# Residue changes in a minibinder against a DUF4032 domain-containing protein

## The target and the starting design

The target is a DUF4032 domain-containing protein from *Streptomyces*; the sequence used may be one domain of it.

Target sequence: MATQDDHAPGDRHGARTEVLAHRWVREIFRPTVRAARDHVPARMDAAELYHELLEHRWYLSERAQHDIGLDAAVEDYVRKTAAADDTCT

The binder is a 92-residue helical minibinder.

Starting design: QLLKKILNKLKDKKAKTIVAMAFDAAGLTSPTSYKLAIKIASKIEEHPSSEVTEIFKEPIKKTGDESLKEYLSENIEDIIELIAKVYLILSQ

The predicted pose of the binder on its target:
Amino acid sequence: MATQDDHAPGDRHGARTEVLAHRWVREIFRPTVRAARDHVPARMDAAELYHELLEHRWYLSERAQHDIGLDAAVEDYVRKTAAADDTCT
Amino acid sequence: QLLKKILNKLKDKKAKTIVAMAFDAAGLTSPTSYKLAIKIASKIEEHPSSEVTEIFKEPIKKTGDESLKEYLSENIEDIIELIAKVYLILSQ
């Protein structure tokens, strides 16, 4: 049984949301950006790149009629970006 | 307050991106959740001086997803704080 509480000046909400935010950055945001980073212009901001990957995820998921997942969206985004650079073939 | 300052800065710093990321961090990962995040961010961009809860009220009421509506109504303070935390972490 959890007793609660510590003293905590103002940290029940702050502690939980802080953990969620840092965990998301470590486990989802950074790996996702890293997987696509070398395939986009260096001037593209990491947050903008992540947003484009989310848009791509939902675009593909609507066409597939199910959530394809973020990893699949990244793979498709990278493949299509590479194809766009290779116009000679 | 801190939240109002962050909401004011969001209009200059891509509110759509930050709100969408915060919803993702909260586990709200669906097309409906994403569309709602974009609607909320658009209101932040258009009405930066409005009361914080007022910005969220109409988009939440208009969503047709009842469990999403209920979750956000019960957890709105956590979501607003998560928006702020994501903004601060990514601004470093």
């Amino acid at each position: 049984m959890a007793t609660q509480d510590d003293h905590a000046p103002g940290d029940r909400h702050g502690a939980r949301t802080e953990v969620l935010a840092h965990r998301w950055v470590r486990e989802i945001f950074r790996p996702t950006v890293r997987a696509a980073r070398d395939h986009v212009p260096a001037r593209m901001d990491a947050a903008e790149l992540y947003h484009e990957l989310l848009e791509h995820r939902w675009y593909l998921s609507e066409r597939a009629q199910h959530d394809i997942g973020l990893d699949a969206a990244v793979e498709d985004y990278v493949r299509k970006t590479a194809a766009a650079d290779d116009t000679c073939t | 307050q801190l939240l109002k300052k962050i909401l004011n800065k969001l209009k200059d710093k891509k509110a759509k991106t930050i709100v969408a990321m915060a919803f993702d961090a909260a586990g709200l990962t669906s097309p409906t959740s994403y569309k709602l995040a974009i609607k909320i961010a658009s209101k932040i961009e258009e009405h930066p001086s409005s009361e914080v809860t007022e910005i969220f009220k109409e988009p939440i009421k208009k969503t047709g997803d009842e469990s999403l509506k209920e979750y956000l109504s019960e957890n709105i303070e956590d979501i607003i704080e998560l928006i702020a935390k994501v903004y601060l972490i990514l601004s470093q």

Both the structures and the binding effects described here are computed predictions from models, not laboratory measurements.

In the starting model, the binder covers two helical regions of the target, one running from His13 to Phe29 and the other from Ala47 to Glu62. Binder helix 5 lies against the first region. There its Asp78 hydrogen-bonds to the target's His13, Glu81 touches His13 and Thr17, and Leu82 rests on Thr17 and Ala21. Further along the same helix, Lys85 forms a salt bridge with the target's Glu18, Ile89 contacts Ala21, His22 and Val25, and Leu90 reaches Phe29.

Binder helix 2 sits between the two regions. Its Met21 is surrounded by the target's Trp24, Phe29, Ala47 and Tyr50, its Asp24 hydrogen-bonds to Trp24 and Tyr50, and its Thr17 hydrogen-bonds to His51. Binder helix 3 covers the second region, with Pro31 against the target's Trp58, Tyr34 against His51, Glu55 and Trp58, and Lys35 in a salt bridge with Glu62. Lys14, in a binder loop, pairs with the target's Glu48.

Each mutant below is compared with the reference, meaning the best design so far. The first reference is the starting design.

## Histidine in place of Glu81

The mutant carries histidine in place of Glu81, on binder helix 5. The change is predicted to be neutral, and the reference stays as it is. Glu81 touches the target's His13 and Thr17; His81 keeps only the contact with Thr17. The glutamate makes no salt bridge here, which may be why losing its negative charge costs so little.

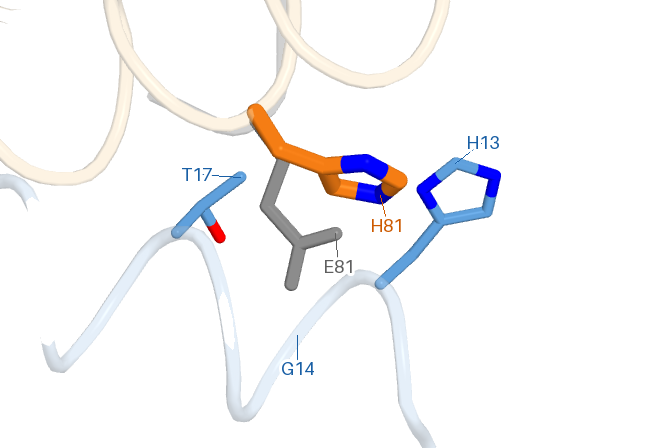
Histidine in place of Glu81 on the binder, near the target's His13, Gly14 and Thr17; the old side chain is gray, the new one orange and the target's residues blue. Throughout, dashed lines are the polar contacts of just the one model drawn; the text follows the consensus of the predictions, so the two can differ.

## Alanine in place of Leu82

Next along binder helix 5, alanine takes the place of Leu82. The modelled interface deteriorates, so the reference is kept. Leu82 lies on the target's Thr17 and Ala21, whereas Ala82 makes only slight contact with Thr17 and none with Ala21. The likely reason is size: alanine is too short to replace the nonpolar surface that leucine buries.

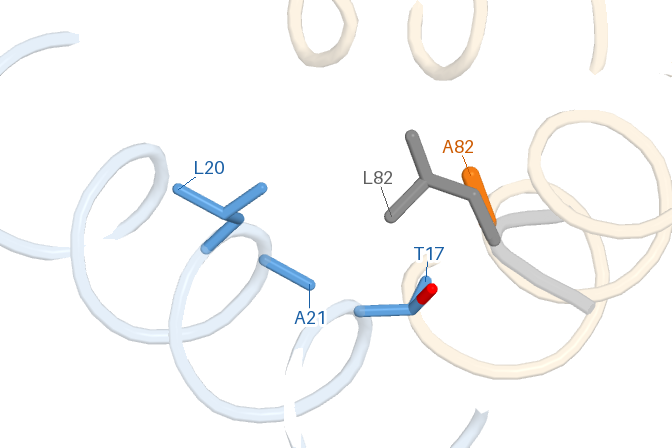
Alanine in place of Leu82 on the binder, near the target's Thr17, Leu20 and Ala21.

## Serine in place of Met21

This mutant has serine in place of Met21, in the middle of binder helix 2. The change is predicted to be deleterious and is not carried forward. Met21 contacts four target residues, Trp24, Phe29, Ala47 and Tyr50; Ser21 keeps only Trp24. Elsewhere, the binder's Glu81 gains a hydrogen bond to the backbone of the target's Gly14, and the binder's Leu90 gains contact with Trp24. These gains do not make up the difference, probably because a small polar side chain is a poor substitute for methionine in a largely nonpolar, aromatic pocket.

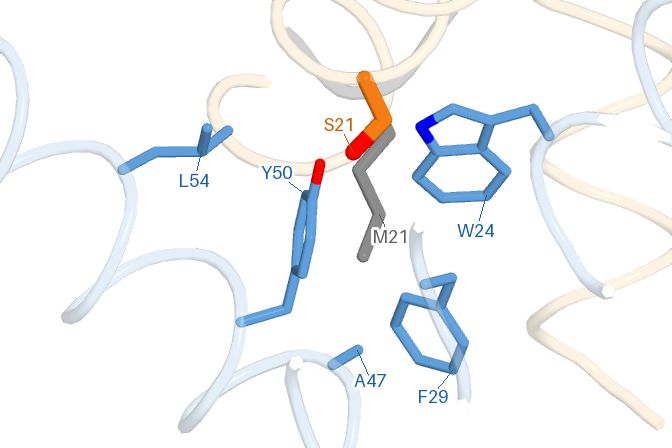
Serine in place of Met21 on the binder, near the target's Trp24, Phe29, Ala47, Tyr50 and Leu54.

## Tyrosine in place of Val86

Here tyrosine replaces Val86 on binder helix 5. The modelled interface deteriorates sharply, and the reference is unchanged. The contacts alone would suggest the opposite. Val86 only grazes the target's Ala21, while Tyr86 hydrogen-bonds to the backbone of Ala21 and rests on Ala21, Trp24 and Val25. The binder's Lys85 and Leu90 also gain contacts, with the target's Ala21 and Ala47 respectively, while its Ile89 loses Ala21. The contact list does not explain so large a drop; one possibility is that the much bulkier side chain disturbs the packing around it.

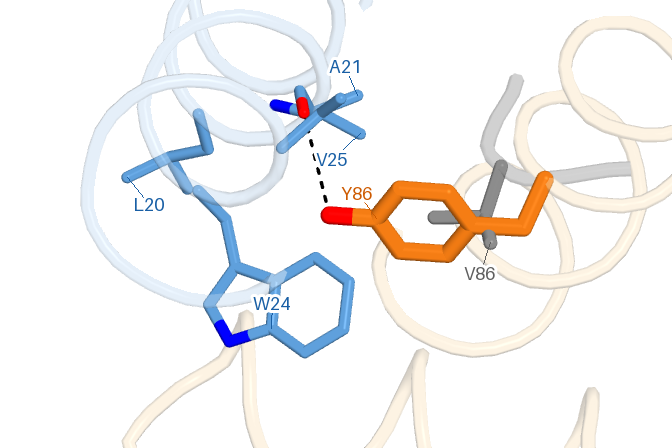
Tyrosine in place of Val86 on the binder, near the target's Leu20, Ala21, Trp24 and Val25.

## Leucine in place of Glu81

Position 81 on binder helix 5 is changed again, this time to leucine in place of Glu81. The change is predicted to be neutral, and the reference stands. As with histidine at this position, the contact with the target's Thr17 remains and the one with His13 goes. Against this reference, the position seems to tolerate a charged, an aromatic or an aliphatic side chain about equally, which suggests that Glu81 contributes little through its charge.

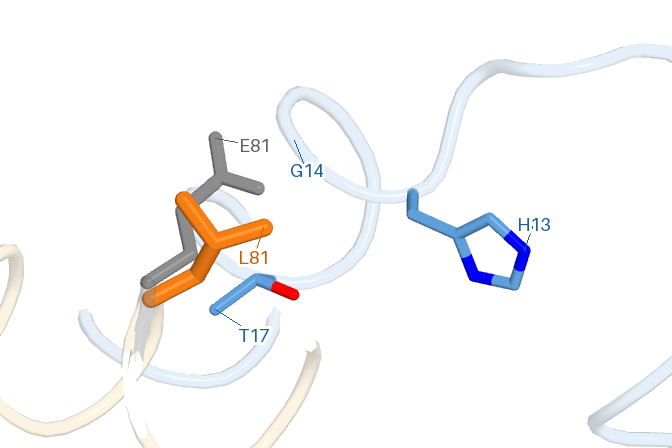
Leucine in place of Glu81 on the binder, near the target's His13, Gly14 and Thr17.

## Glutamine in place of Asp78

This mutant carries glutamine in place of Asp78, at the start of the stretch of binder helix 5 that meets the target. The predicted effect is neutral, and the reference is retained. Asp78 hydrogen-bonds to the target's His13 and packs against it. Gln78 loses both interactions and comes only lightly near Arg16 and Thr17. The hydrogen bond to His13 therefore appears to add little to the predicted binding on its own.

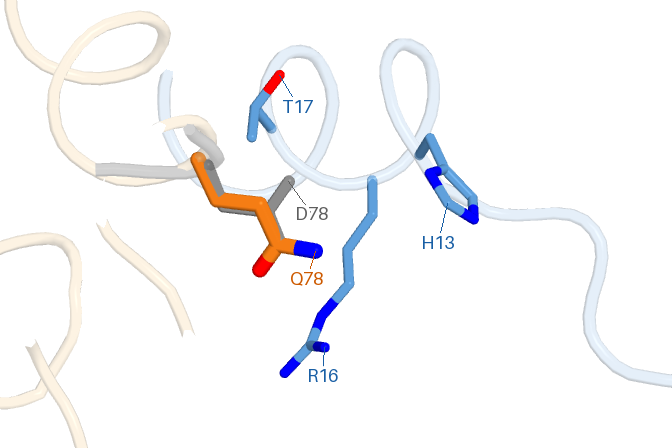
Glutamine in place of Asp78 on the binder, near the target's His13, Arg16 and Thr17.

## Asparagine in place of Asp78

Asparagine in place of Asp78 keeps the size of the side chain almost unchanged but removes its charge. This change, too, is predicted to be neutral, leaving the reference as it was. The interactions with the target's His13 disappear, and Asn78 has only a faint contact with Thr17. The result agrees with the glutamine mutant: in these models, neither the negative charge nor the link to His13 seems essential at position 78.

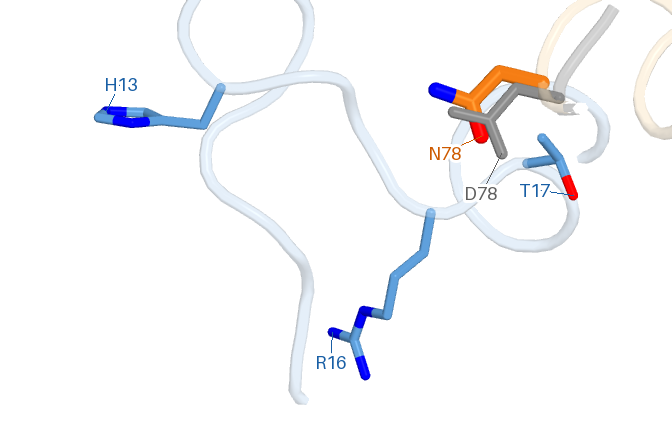
Asparagine in place of Asp78 on the binder, near the target's His13, Arg16 and Thr17.

## Tyrosine in place of Ile18

On binder helix 2, tyrosine takes the place of Ile18. The modelled interface improves, and this mutant becomes the new reference. Ile18 has no lasting contact with the target, and Tyr18 adds only a slight one, with the target's Ala47. Elsewhere, the binder's Leu90 gains contact with the target's Val25. The larger aromatic side chain may help by reaching the edge of the interface, but contacts this modest do not fully account for the gain.

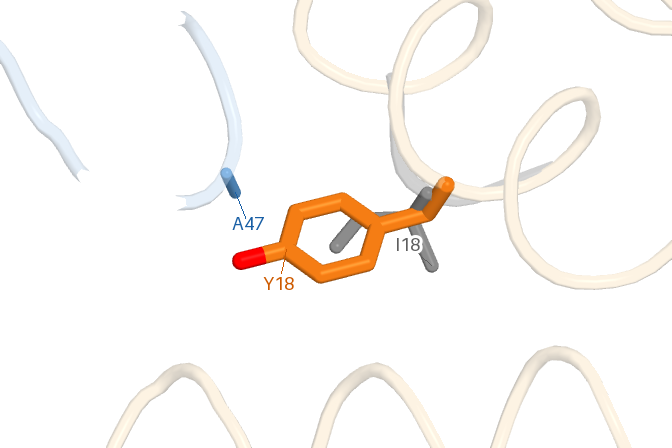
Tyrosine in place of Ile18 on the binder, near the target's Ala47.

## Phenylalanine in place of Lys16

With Tyr18 now in the reference, phenylalanine replaces Lys16 near the start of binder helix 2. The change is predicted to be deleterious and is dropped. Lys16 only brushes the target's His51, while Phe16 settles firmly against it. In the same model, the binder's Tyr34 loses its own packing on His51, so one contact seems to be exchanged for another. A large nonpolar side chain may also be poorly suited to a position with so little target surface to cover.

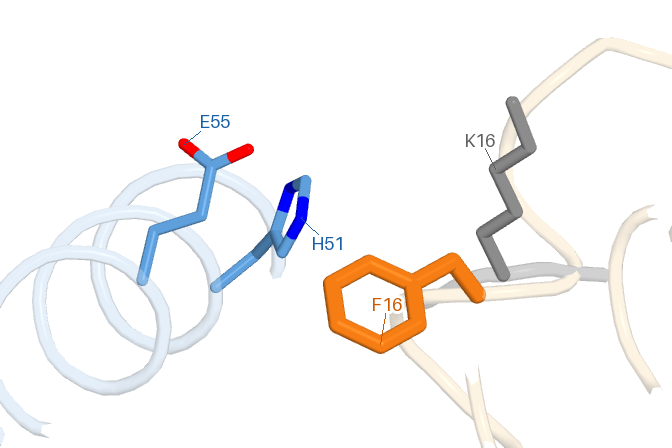
Phenylalanine in place of Lys16 on the binder, near the target's His51 and Glu55.

## Tyrosine in place of Leu82

Position 82 on binder helix 5 now receives tyrosine in place of Leu82. The modelled interface deteriorates, and the reference remains. In this reference, Leu82 rests on the target's Leu20 and Ala21; Tyr82 keeps both and adds Thr17. More contact therefore does not bring a better prediction. Alanine also does worse here, so the position may favor a nonpolar side chain of intermediate size, with tyrosine too large or too polar.

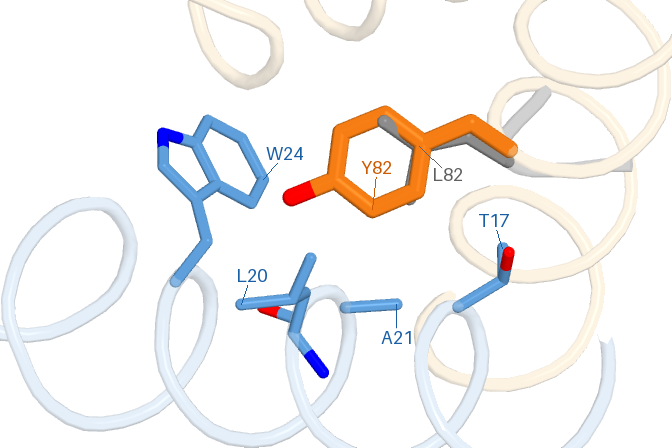
Tyrosine in place of Leu82 on the binder, near the target's Thr17, Leu20, Ala21 and Trp24.

## Histidine in place of Glu81, with Tyr18 present

Histidine in place of Glu81 returns, now in a binder that already has Tyr18. This time the change is predicted to be beneficial, and the mutant becomes the reference. Glu81 touches only the target's Thr17 in this background, while His81 contacts both His13 and Thr17. Elsewhere, the binder's Thr29 gains Arg57 of the target and its Tyr34 gains Leu54, while its Pro31 loses Trp58. The recovered contact with His13 may contribute, but the same change is neutral without Tyr18, so its value seems to depend on the background.

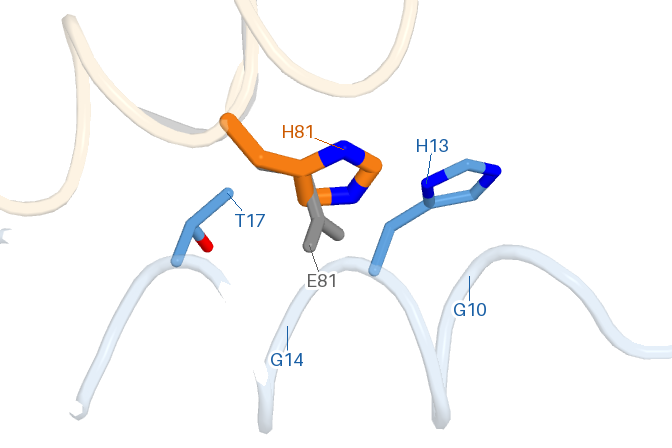
Histidine in place of Glu81 on the binder carrying Tyr18, near the target's Gly10, His13, Gly14 and Thr17.

## Lysine in place of Ser49

This mutant has lysine in place of Ser49, in a binder loop. The predicted effect is neutral, and the reference carries on unchanged. Neither Ser49 nor Lys49 makes a lasting contact with the target. With no partner nearby, the added positive charge has nothing at the interface to act on directly, which fits the absence of any effect.

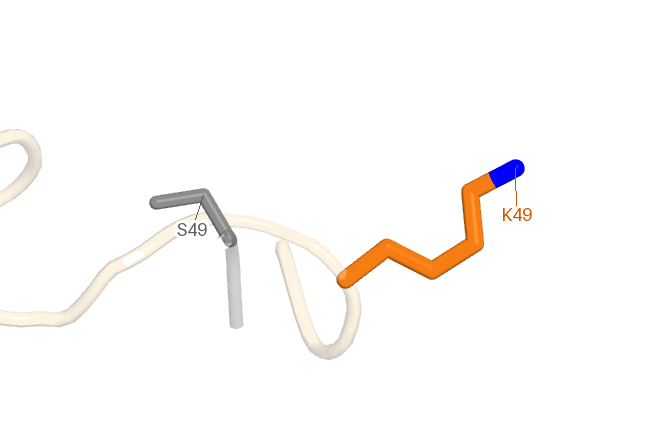
Lysine in place of Ser49 on the binder, with the old binder laid onto the new model; no target residue is close enough to be drawn.

## Valine in place of Lys16

Valine now stands in place of Lys16 on binder helix 2. The modelled interface deteriorates, and the change is set aside. Like Phe16, Val16 packs against the target's His51, where Lys16 only grazes it. The binder's Lys35 gains a salt bridge with the target's Glu62, but its Tyr34 loses Leu54. Two nonpolar side chains of different sizes both do worse at this position, so polarity may matter more here than contact with His51.

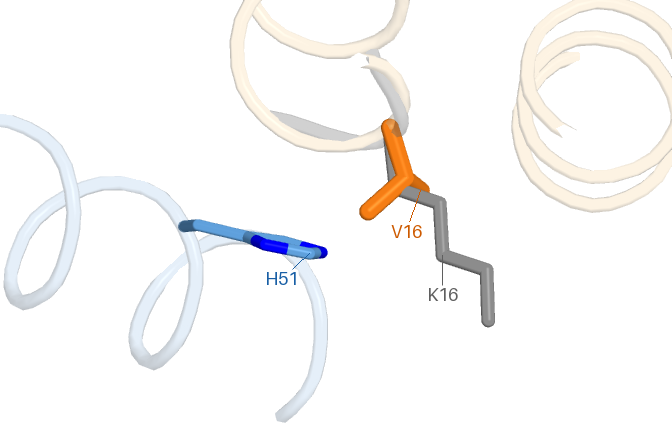
Valine in place of Lys16 on the binder, near the target's His51.

## Aspartate in place of Lys35

On binder helix 3, aspartate replaces Lys35, reversing the charge. The change is predicted to be deleterious, and the reference holds. Lys35 has only a light contact with the target's Trp58, and Asp35 has none that lasts. The wider losses fall on the binder's Asp24, which gives up its hydrogen bond to the target's Trp24, its packing on Tyr50 and its salt bridge with Arg57. Pro31 of the binder regains Trp58. A negative charge is probably unwelcome on this side of the binder, where the target presents the acidic Glu62.

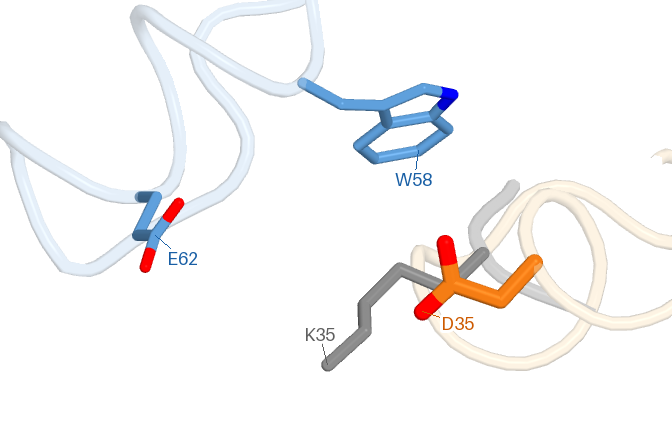
Aspartate in place of Lys35 on the binder, near the target's Trp58 and Glu62.

## Valine in place of Tyr18

Position 18 on binder helix 2 is changed once more, with valine in place of Tyr18. The modelled interface deteriorates sharply, and Tyr18 stays in the reference. The slight contact between Tyr18 and the target's Ala47 vanishes. The binder's Asp24 also loses Tyr50, Leu54 and its salt bridge with Arg57, all on the target. Its Thr29 and Pro31 gain contact with Trp58, and its Tyr34 gains a hydrogen bond to Glu55, without making up the loss. Valine is probably too small to do what tyrosine does here, though most of the altered contacts lie elsewhere.

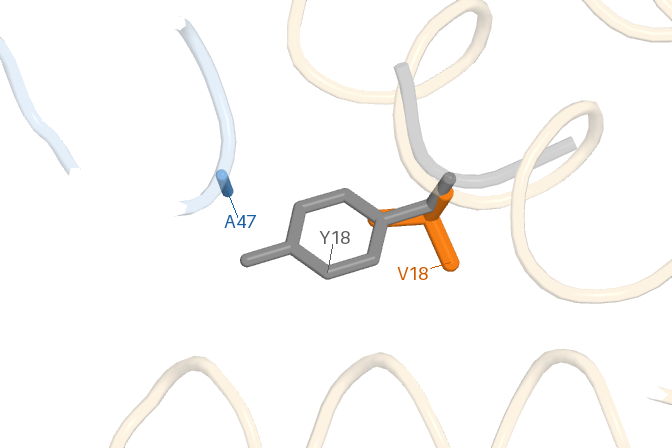
Valine in place of Tyr18 on the binder, near the target's Ala47.

## Glutamate in place of Lys16

Glutamate in place of Lys16 reverses the charge at the start of binder helix 2. The change is predicted to be neutral, and the reference is not replaced. Glu16, like Lys16, only skims the target's His51. Either charge seems acceptable, whereas phenylalanine and valine are both predicted to be harmful, which supports the idea that this position favors a polar side chain.

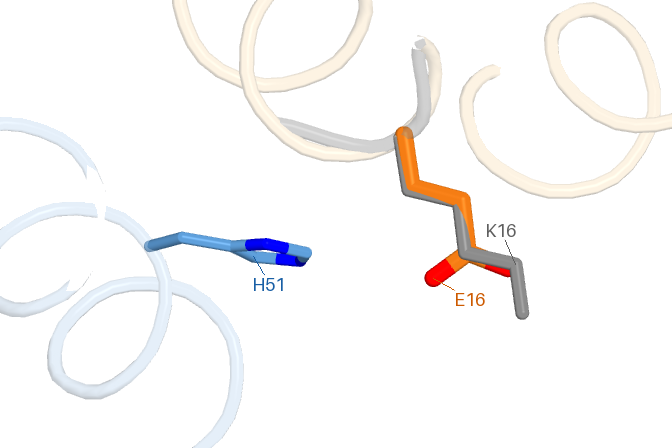
Glutamate in place of Lys16 on the binder, near the target's His51.

## Glutamate in place of Asp78

Glutamate in place of Asp78 keeps the negative charge on binder helix 5 and lengthens the side chain. The predicted effect is neutral, with no change of reference. Asp78 now hydrogen-bonds to the target's His13, packs on it and forms a salt bridge with Arg16. Glu78 keeps both interactions with His13 but loses the salt bridge, which therefore seems to carry little weight in the prediction.

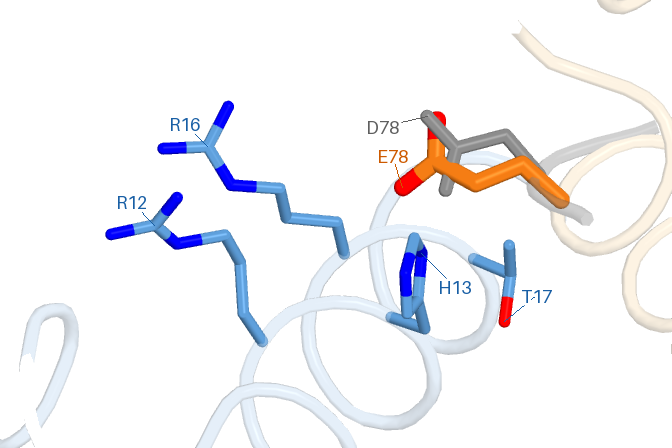
Glutamate in place of Asp78 on the binder, near the target's Arg12, His13, Arg16 and Thr17.

## Leucine in place of Ile38

The mutant has leucine in place of Ile38, on binder helix 3. The modelled interface deteriorates, and the reference is kept. Both side chains touch the target's His51 only lightly. Elsewhere, the binder's Pro31 gains Trp58 and its Tyr34 loses Leu54. Leucine and isoleucine are alike in size and polarity, so the contacts offer no clear reason for the decline.

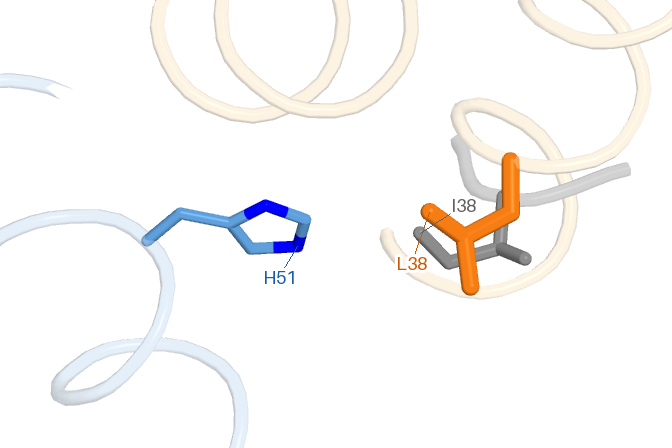
Leucine in place of Ile38 on the binder, near the target's His51.

## The final design

The overall best design is the starting binder with two changes, tyrosine in place of Ile18 and histidine in place of Glu81.

Final design: QLLKKILNKLKDKKAKTYVAMAFDAAGLTSPTSYKLAIKIASKIEEHPSSEVTEIFKEPIKKTGDESLKEYLSENIEDIIHLIAKVYLILSQ

Its interface is predicted to be far better than that of the starting design, and the model is confident in it. Compared with the start, the binder's Asp24 adds a salt bridge with the target's Arg57, and its Thr29 hydrogen-bonds to Arg57 and Asp67. The binder's Asp78 adds a salt bridge with Arg16, while its Lys14 pairs with Asp45 instead of Glu48. The core around Met21 is unchanged.

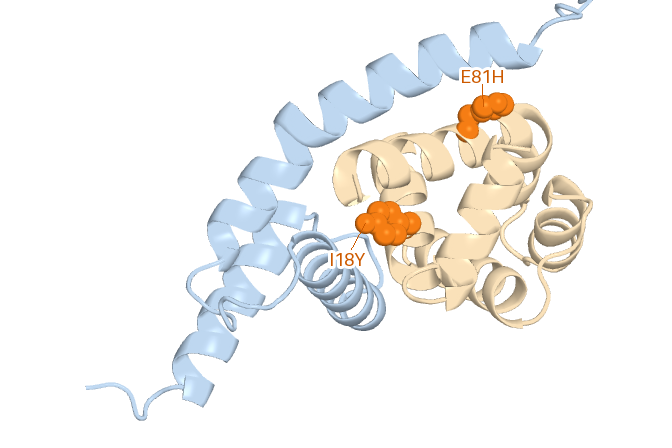
The whole final complex, with the target in pale blue, the binder in pale orange, and the changed side chains, Tyr18 and His81, as orange spheres.

## What this target wants from a binder

The predictions favor a nonpolar core facing the target's Trp24, Phe29, Ala47 and Tyr50. Methionine at binder position 21 fills it, and serine there is predicted to weaken it. Against the target's Thr17, Leu20 and Ala21, leucine at position 82 is favored over both the smaller alanine and the larger tyrosine. Position 86 is best left as valine, since tyrosine gains contacts yet fares much worse.

Tyrosine is favored at position 18, ahead of isoleucine in the first reference and far ahead of valine later on, although its direct contact with the target is slight. Histidine at position 81 helps only once Tyr18 is present; before that, glutamate, histidine and leucine are predicted to be about equal.

Around the edge, charge and polarity matter unevenly. Position 16 accepts lysine or glutamate but not phenylalanine or valine. Position 35 favors lysine over aspartate, near the target's acidic Glu62. Position 78 tolerates aspartate, asparagine, glutamine and glutamate alike, even when its polar links to His13 or Arg16 are lost. Position 49 lies away from the target, and lysine there changes nothing. Position 38 favors isoleucine over leucine, for reasons the contacts do not show.

Other contacts look important in the final model but were never varied: the binder's Asp24 with the target's Trp24, Tyr50 and Arg57, its Tyr34 with His51 and Trp58, and its Lys85 with Glu18. Keeping them is a reasonable default rather than a demonstrated need. Above all, the predictions warn against counting contacts: at positions 16, 82 and 86, side chains that touch more of the target are predicted to do worse.